# Changing a nanobody against peptidylprolyl isomerase

Target, peptidylprolyl isomerase: MSQVEIQRITPGDGKTFPKTGDLVSIHYVGTLENGKKFDSSRDRGKPFQTNIGVGQVIKGWDEAIPKLSLGEVARLTIPGPLAYGSRGFPGLIPPNATLIFEVELLGIN

Starting nanobody, numbered sequentially along the chain: QVQLQESGGGLVQPGSSLRLSCAASGFTGDFYYSAWVRQAPGKGPEWVSSILWESGETWYATSVKGRFSISRDNPSKTLYLQMNSLRPEDSAVYYCARRSNMLPRDGFEYRGQGTQVTVSS

Modelled complex:
């Protein structure tokens, strides 16, 4: 099974981690491997919120975000099987695309 | 309550044009990825076209490229599909579908009830 590669950029508090089902607040920028942006909460000017670990987002987020501590900035490299798989998302995300997310964990609950 | 309402369908002859509209009401957020999806009797849903709301970047299924044009009006939150050179195989119920971000693996947060397009000689 493929796994998410996590490159830590700015440390978080090192002690407060999301648990399954927690509501997280995250700023992110998502790009394809060629650098083309496909989505960004920063462009919308407000953090994205989701319950983590429960299948509301792509698997790569559910696996990686709980490993970040509050305040952490990290780059996630998410292989296709943990993102949009062989289907992709027509026009925007090619089949089996590896995605790069730079994420900032702003809040837990 | 968010509602999407498609309109502009009808019964037309091959070679005709139609313009579909999708109005939004009750919505307080932003659309990000908006699409037209169609479904013919006995078939599964078929993606037709998509647009990124802010940038206006568009994509089309190969079966409609060059004939259909997707667009939107930001102030009214209205999505459009201009359908030219219609063919009998374009007959379907056309749905607009919208989502506020790409993070869910698939699906759309909002979909309308659809508008029927029938192309018949």
């Amino acid at each position: 099974m493929s796994q998410v590669e996590i490159q830590r950029i700015t440390p978080g508090d090192g002690k407060t981690f999301p648990k399954t089902g927690d509501l997280v607040s995250i700023h992110y920028v998502g790009t394809l491997e060629n650098g083309k942006k496909f989505d960004s909460s920063r462009d919308r000017g407000k953090p994205f919120q989701t319950n983590i670990g429960v299948g509301q987002v792509i698997k790569g987020w559910d696996e990686a975000i709980p490993k970040l501590s509050l305040g952490e900035v990290a780059r996630l490299t998410i292989p296709g099987p943990l993102a949009y798989g062989s289907r992709g998302f027509p026009g925007l995300i090619p089949p089996n695309a590896t995605l790069i997310f730079e994420v900032e964990l702003l809040g837990i609950n | 309550q968010v509602q999407l309402q498609e309109s502009g369908g009808g019964l037309v002859q091959p070679g005709s044009s139609l313009r579909l509209s999708c109005a939004a009401s009750g919505f307080t957020g932003d659309f990000y990825y908006s699409a037209w999806v169609r479904q013919a009797p006995g078939k599964g849903p078929e993606w037709v076209s998509s647009i990124l709301w802010e940038s206006g970047e568009t994509w089309y299924a190969t079966s409609v490229k060059g004939r259909f044009s997707i667009s939107r009006d930001n102030p009214s939150k209205t999505l459009y599909l201009q359908m030219n050179s219609l063919r009998p195989e374009d007959s379907a119920v056309y749905y607009c579908a919208r989502r506020s971000n790409m993070l869910p693996r698939d699906g759309f947060e909002y979909r309308g009830q659809g508008t029927q397009v029938t192309v018949s000689s």

Every structure and every effect on binding described here is a computational prediction, not a measurement.

## Trial 1: methionine 102 to isoleucine

Versus the starting design, the isoleucine 102 variant is probably a far weaker binder. In the binder's CDR3 loop, Met102 lies against target Phe38, Asp39, Phe89 and Leu92, and its backbone hydrogen-bonds to target Asp39 and Tyr84. The variant cannot be placed reliably, perhaps because isoleucine's branch crowds that backbone.

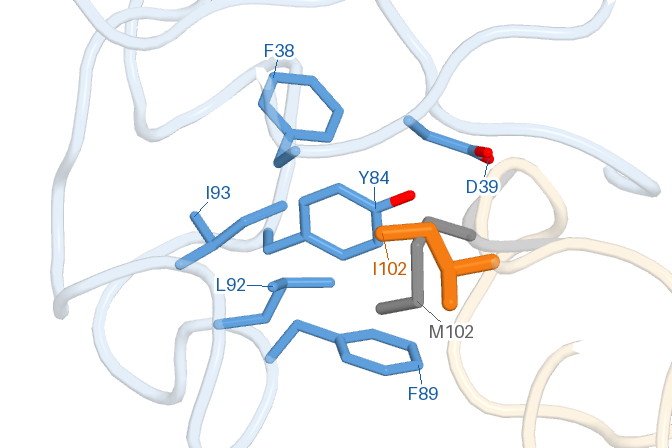
Methionine 102 (gray) to isoleucine (orange), with target residues including Phe38, Asp39 and Tyr84 in blue. These views use one predicted model apiece and draw its polar contacts as dashes; a bond that most other predictions lack is treated as absent in the text.

## Trial 2: serine 100 to leucine

The leucine 100 variant is expected to lose affinity. Ser100 in CDR3 only grazes target Arg44, and leucine finds no lasting partner. The larger side chain gains nothing, though the contacts hardly explain the loss.

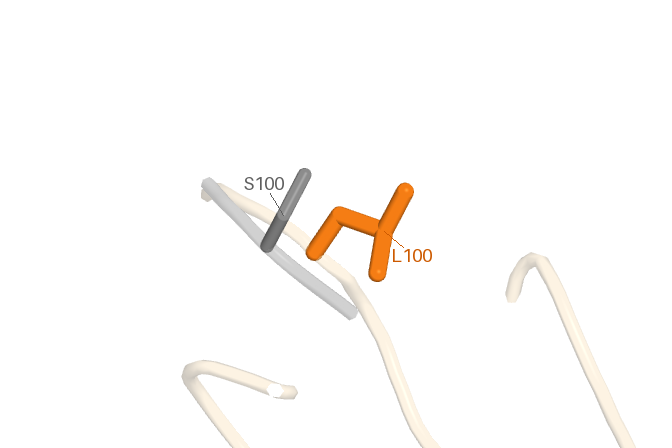
Serine 100 to leucine, with no target residue near enough to draw.

## Trial 3: tyrosine 32 to serine, arginine 99 to aspartate

With serine 32 and aspartate 99, predicted affinity goes down. Tyr32 in CDR1 rests on target Asp39 and hydrogen-bonds to the target's Phe38 backbone, while Arg99 in CDR3 leans on target Phe89. Shorter residues may give up this packing, but the new pose is uncertain and neither change is isolated.

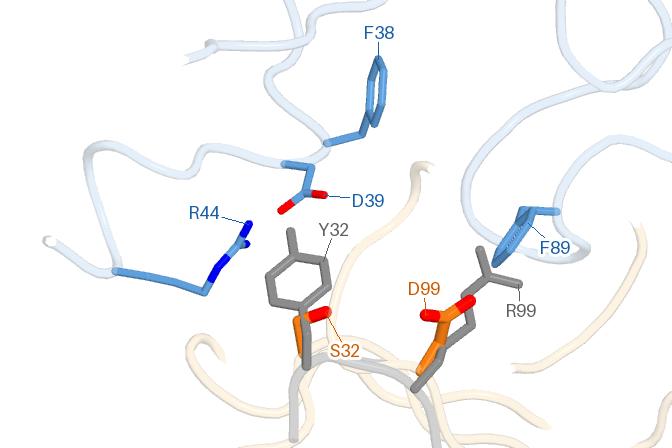
Tyrosine 32 to serine and arginine 99 to aspartate, with target Phe38, Asp39, Arg44 and Phe89.

## Trial 4: methionine 102 to glycine

The computed binding call for glycine 102 is essentially no change, so the starting design remains the running best. Methionine's packing disappears and the binder shifts. Its Leu103 leaves target Tyr28 and Phe48 and takes over contacts with target Phe38, Asp39 and Phe89. Glycine's flexibility may let the loop compensate in a way that isoleucine does not.

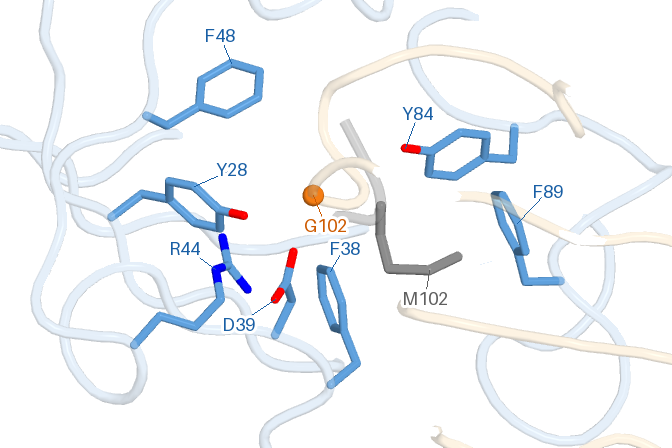
Methionine 102 to glycine, with target residues including Phe38, Asp39 and Phe89.

## Trial 5: glycine 107 to glutamate

Glutamate 107 appears detrimental to predicted binding. Gly107 in CDR3 skims target Phe89, whereas glutamate reaches target Arg87, and binder Arg105 gains packing against target Gly55, Val57 and Lys59. These additions do not explain the loss: more contact need not mean a better design.

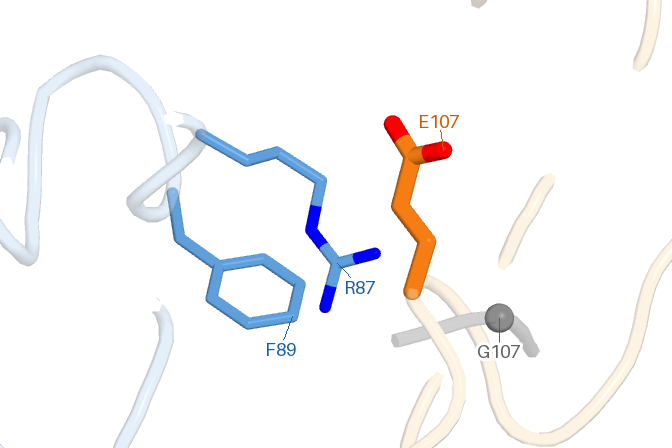
Glycine 107 to glutamate, with target Arg87 and Phe89.

## Trial 6: tyrosine 32 to serine, phenylalanine 108 to leucine

As far as modelled binding goes, serine 32 with leucine 108 is detrimental. Phe108 in CDR3 has no stable target contact to lose, and the variant has no dependable pose. Serine 32 features in a second loss, suggesting that it covers target Asp39 poorly, although it is never tested alone.

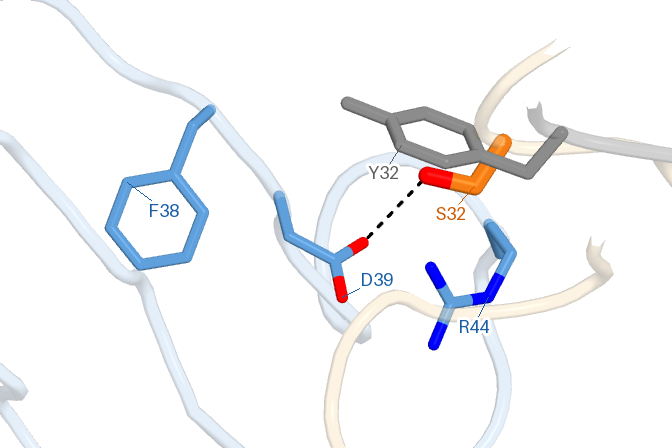
Tyrosine 32 to serine, with target Phe38, Asp39 and Arg44.

## Trial 7: glycine 107 to proline, phenylalanine 108 to arginine

Versus the running best, the variant with proline 107 and arginine 108 is predicted to bind far more weakly. Neither original residue has much contact with the target, yet the variant's placement becomes uncertain. Stiffening the backbone or replacing an aromatic ring with a charge may disturb the shape of CDR3.

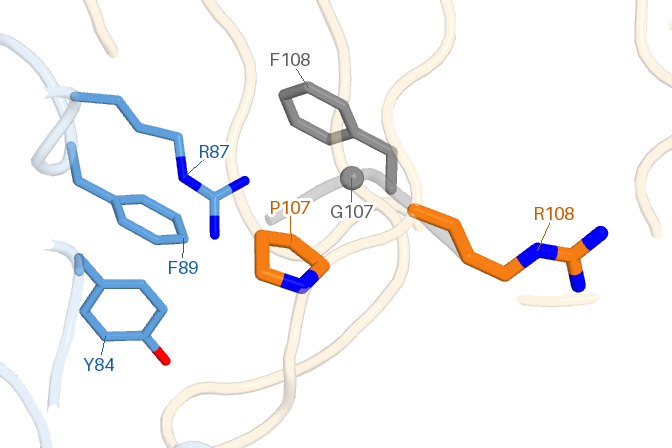
Glycine 107 to proline and phenylalanine 108 to arginine, with target Tyr84, Arg87 and Phe89.

## Trial 8: leucine 103 to isoleucine, arginine 105 to leucine

The variant with isoleucine 103 and leucine 105 is expected to lose much of its affinity. Leu103 in CDR3 fills a hydrophobic pocket of target Tyr28, Phe48, Val57, Trp61 and Phe101, with a backbone-to-backbone hydrogen bond to target Ile58. Binder Arg105 makes only glancing contacts. No trustworthy pose emerges. The pocket may be sensitive to where a side chain branches, but either change could be responsible.

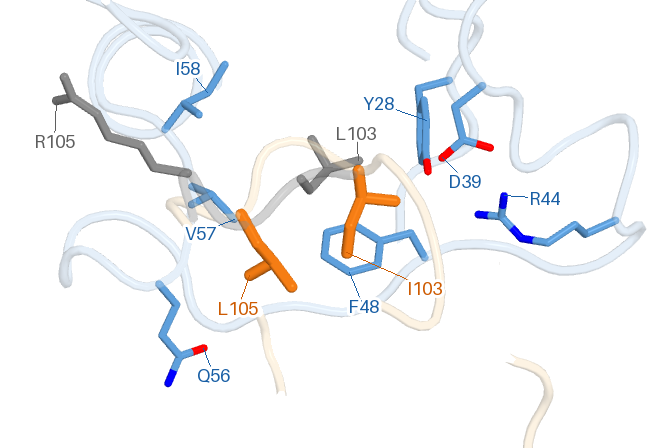
Leucine 103 to isoleucine and arginine 105 to leucine, with target residues including Tyr28, Phe48 and Ile58.

## Trial 9: glutamate 57 to tryptophan, leucine 103 to tryptophan

With tryptophans at 57 and 103, predicted affinity drops sharply. The first change removes the charge that pairs Glu57 in CDR2 with target Lys36, and the second plausibly overfills the pocket around binder Leu103. The variant cannot be positioned with confidence, so both explanations remain inferences.

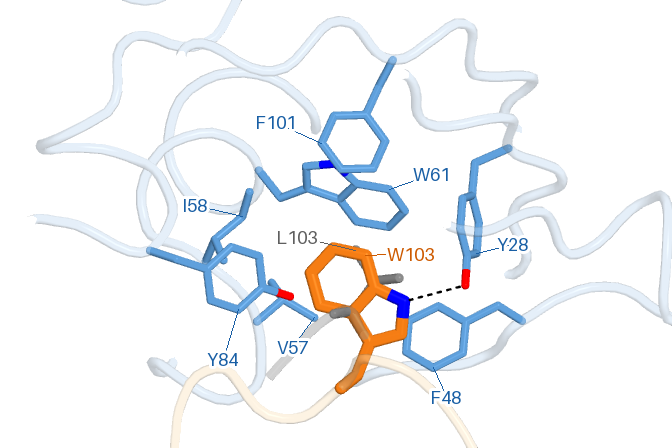
Leucine 103 to tryptophan, with target residues including Tyr28, Trp61 and Phe101.

## Trial 10: tyrosine 33 to phenylalanine, methionine 102 to asparagine

The computed call for phenylalanine 33 with asparagine 102 is a large loss. Tyr33 in CDR1 sits against target Phe89 and Leu92 and hydrogen-bonds to the target's Pro90 backbone. Phenylalanine lacks its hydroxyl, while asparagine puts a polar amide in methionine's largely hydrophobic surroundings. Either could hurt, and the new pose is unreliable.

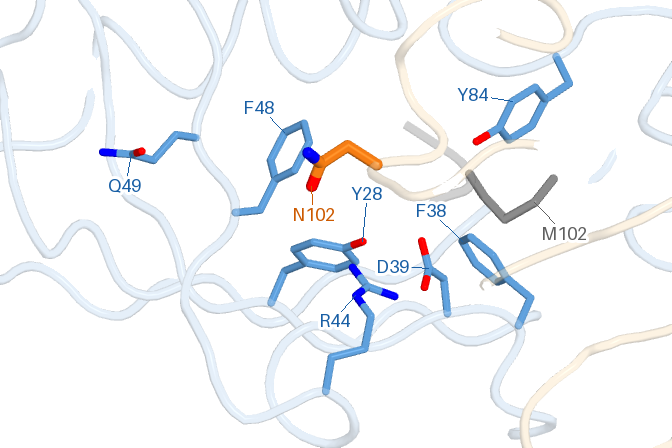
Methionine 102 to asparagine, laid onto the earlier design's pose, with target residues including Phe38, Asp39 and Tyr84.

## Trial 11: tyrosine 33 to valine, asparagine 101 to tryptophan

Valine 33 with tryptophan 101 appears highly detrimental to predicted binding. Valine has neither tyrosine's reach nor its hydroxyl, and tryptophan may be too bulky where Asn101 in CDR3 meets target Phe48. With no convincing pose, the cause stays open.

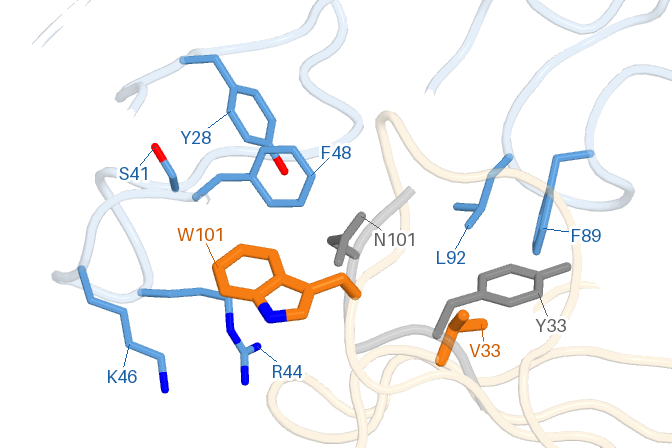
Asparagine 101 to tryptophan and tyrosine 33 to valine, with target residues including Phe48, Phe89 and Leu92.

## Trial 12: tyrosine 32 to leucine

As far as modelled binding goes, leucine 32 is beneficial, and this variant becomes the running best. Leucine gives up the hydrogen bond to target Phe38 but still packs against target Asp39, and binder Phe108 now settles on target Phe89. Packing therefore seems to matter more here than the hydrogen bond, which also fits the losses involving the smaller serine.

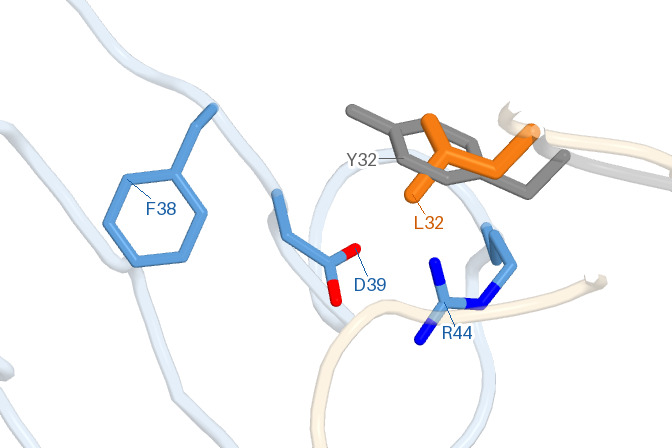
Tyrosine 32 to leucine, with target Phe38, Asp39 and Arg44.

## Trial 13: leucine 52 to tyrosine, asparagine 101 to serine

Versus the new running best, the variant with tyrosine 52 and serine 101 is predicted to be much weaker. In CDR2, tyrosine keeps leucine's contact with target Leu92 and adds a hydrogen bond to the target's Phe38 backbone. Serine only brushes target Phe48, where asparagine packs. Binder Ser100 also loses a backbone hydrogen bond to target Arg44, and binder Leu103 leaves target Val57. A loosened CDR3 may outweigh the added bond.

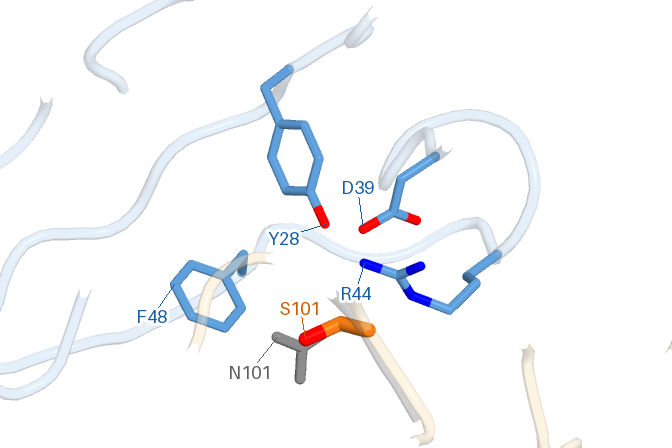
Asparagine 101 to serine, with target Tyr28, Asp39, Arg44 and Phe48.

## Trial 14: serine 100 to lysine

The lysine 100 variant is expected to lose a great deal of affinity. The backbone hydrogen bond to target Arg44 fades to a faint touch. Like leucine, lysine may be too large, and its positive charge near that arginine could add to the cost.

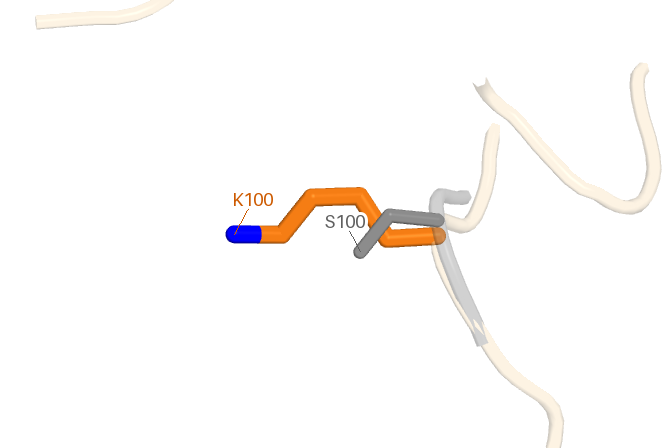
Serine 100 to lysine, with no target residue close enough to show.

## Trial 15: methionine 102 to valine, leucine 103 to valine

With valines at 102 and 103, predicted affinity falls steeply. Both keep their backbone hydrogen bonds, but binder Val102 trades target Leu92 for Ile93, and binder Val103 no longer reaches target Phe101. Binder residues 104 and 105 gain backbone bonds, while binder Trp59 and Phe108 lose packing on target Leu92 and Phe89, respectively. Hydrogen bonds apparently cannot make up for poorer hydrophobic fit.

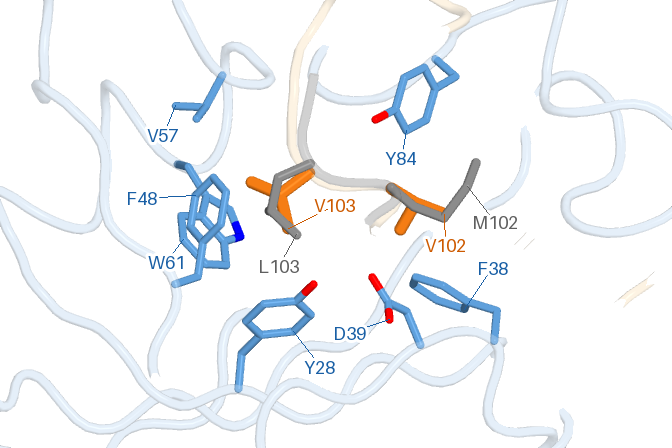
Leucine 103 and methionine 102 to valine, with target residues including Phe38, Phe48 and Trp61.

## Trial 16: serine 100 to asparagine

The computed binding call for asparagine 100 is a loss. The backbone hydrogen bond to target Arg44 survives, so the contacts offer no explanation. Hydrophobic, charged and polar replacements all fare worse than serine, suggesting that the loop needs a small residue here.

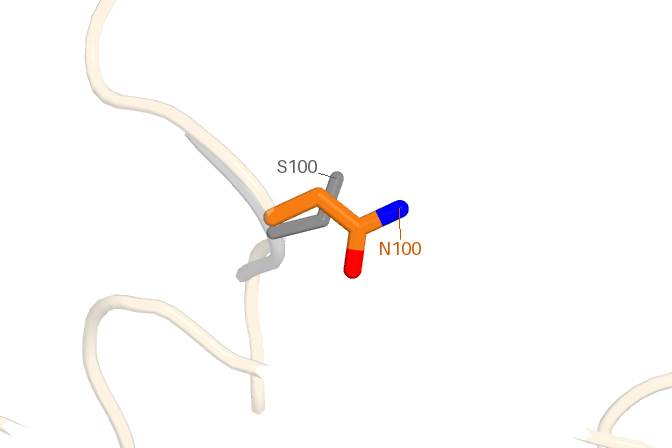
Serine 100 to asparagine, with no target residue within drawing range.

## Trial 17: glutamate 54 to lysine, proline 104 to asparagine

Lysine 54 with asparagine 104 appears beneficial to predicted binding, and both are carried forward. In CDR2, glutamate has no lasting contact, while lysine just reaches the oppositely charged target Asp43. In CDR3, proline's light contacts give way to a backbone hydrogen bond with target Tyr84, plausibly because asparagine has the backbone NH that proline lacks. Binder Arg99 and Leu103 also gain bonds to that tyrosine, though the benefit cannot be assigned to either change alone.

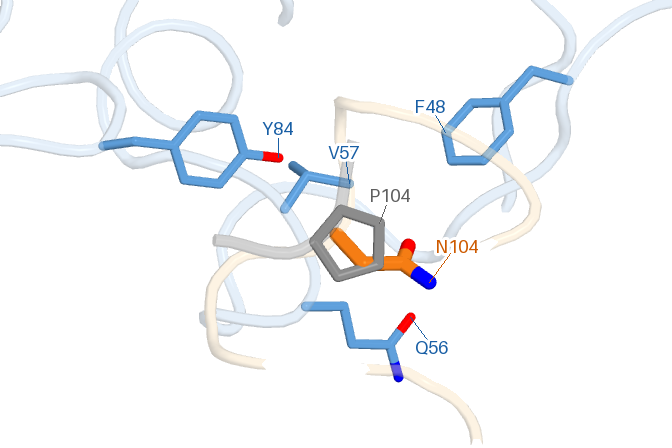
Proline 104 to asparagine, with target Phe48, Gln56, Val57 and Tyr84.

## Trial 18: aspartate 30 to glutamate, arginine 99 to threonine

For modelled binding, glutamate 30 with threonine 99 is beneficial, and both join the running best. Position 30 in CDR1 has no stable target contact before or after. Threonine gives up arginine's bond to target Tyr84 and most of its contact with target Phe89. However, binder Met102 gains packing on target Ile93, as do binder Leu103 and Arg105 on target Ile58. The pair may let CDR3 seat more closely.

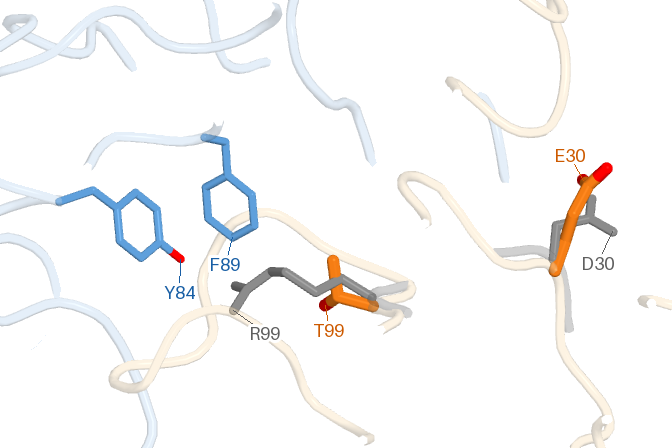
Arginine 99 to threonine and aspartate 30 to glutamate, with target Tyr84 and Phe89.

## Trial 19: asparagine 101 to phenylalanine, leucine 103 to alanine

Versus the running best, the variant with phenylalanine 101 and alanine 103 is predicted to be far weaker. Phenylalanine maintains contact with target Phe48. Alanine keeps the backbone bond to target Ile58 but packs only against target Trp61, and binder residues 103 and 104 lose their bonds to target Tyr84. An underfilled pocket is a likely cause, though the changes are not separated.

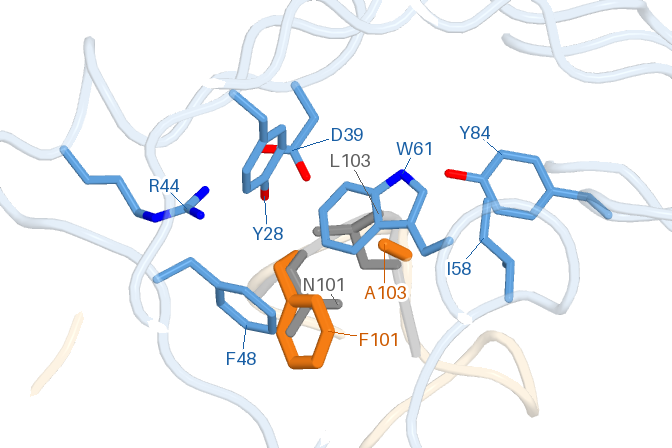
Leucine 103 to alanine and asparagine 101 to phenylalanine, with target residues including Phe48, Ile58 and Trp61.

## The final design

The overall best comes from trial 18 and is predicted to bind far better than the start. It carries tyrosine 32 to leucine, glutamate 54 to lysine, proline 104 to asparagine, aspartate 30 to glutamate and arginine 99 to threonine, and its interface is modelled with confidence.

Final sequence: QVQLQESGGGLVQPGSSLRLSCAASGFTGEFLYSAWVRQAPGKGPEWVSSILWKSGETWYATSVKGRFSISRDNPSKTLYLQMNSLRPEDSAVYYCARTSNMLNRDGFEYRGQGTQVTVSS

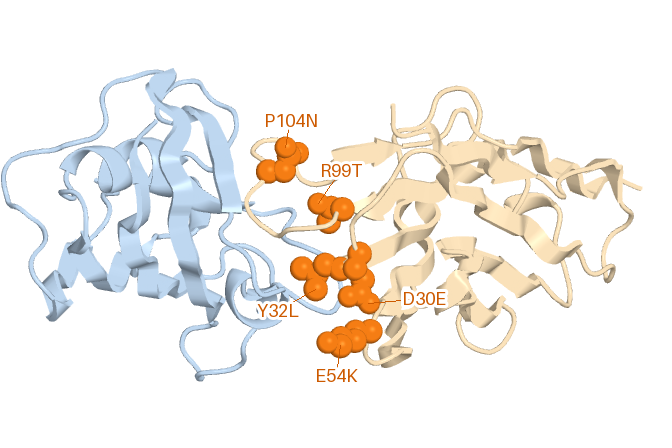
The final complex, with the target pale blue, the binder pale orange and the changed side chains as orange spheres.

## What this target wants from a binder

The predictions favor a CDR3 anchored by leucine at 103, in the pocket of target Tyr28, Phe48, Ile58, Trp61 and Phe101. Every variant replacing it does far worse, though each carries a second change. Methionine suits position 102, covering target Phe38, Phe89, Leu92 and Ile93, while glycine is tolerated with a shifted pose.

Around this anchor, they favor a small serine at 100, asparagine at 101 and a residue at 104 whose backbone can bond to target Tyr84. Threonine at 99 is favored as part of a pair. In the final model, binder Arg105 lies along target Gly55 to Lys59 and forms a salt bridge with target Asp62.

At the rim, the predictions favor leucine at 32 against target Asp39. The binder's aromatic and hydrophobic Tyr33, Trp47, Leu52, Trp59 and Phe108 cover the target loop from Phe89 to Leu92.

They argue against enlarging position 100, putting isoleucine or valine at 102, resizing or reshaping 103, and replacing glycine 107 with glutamate or proline.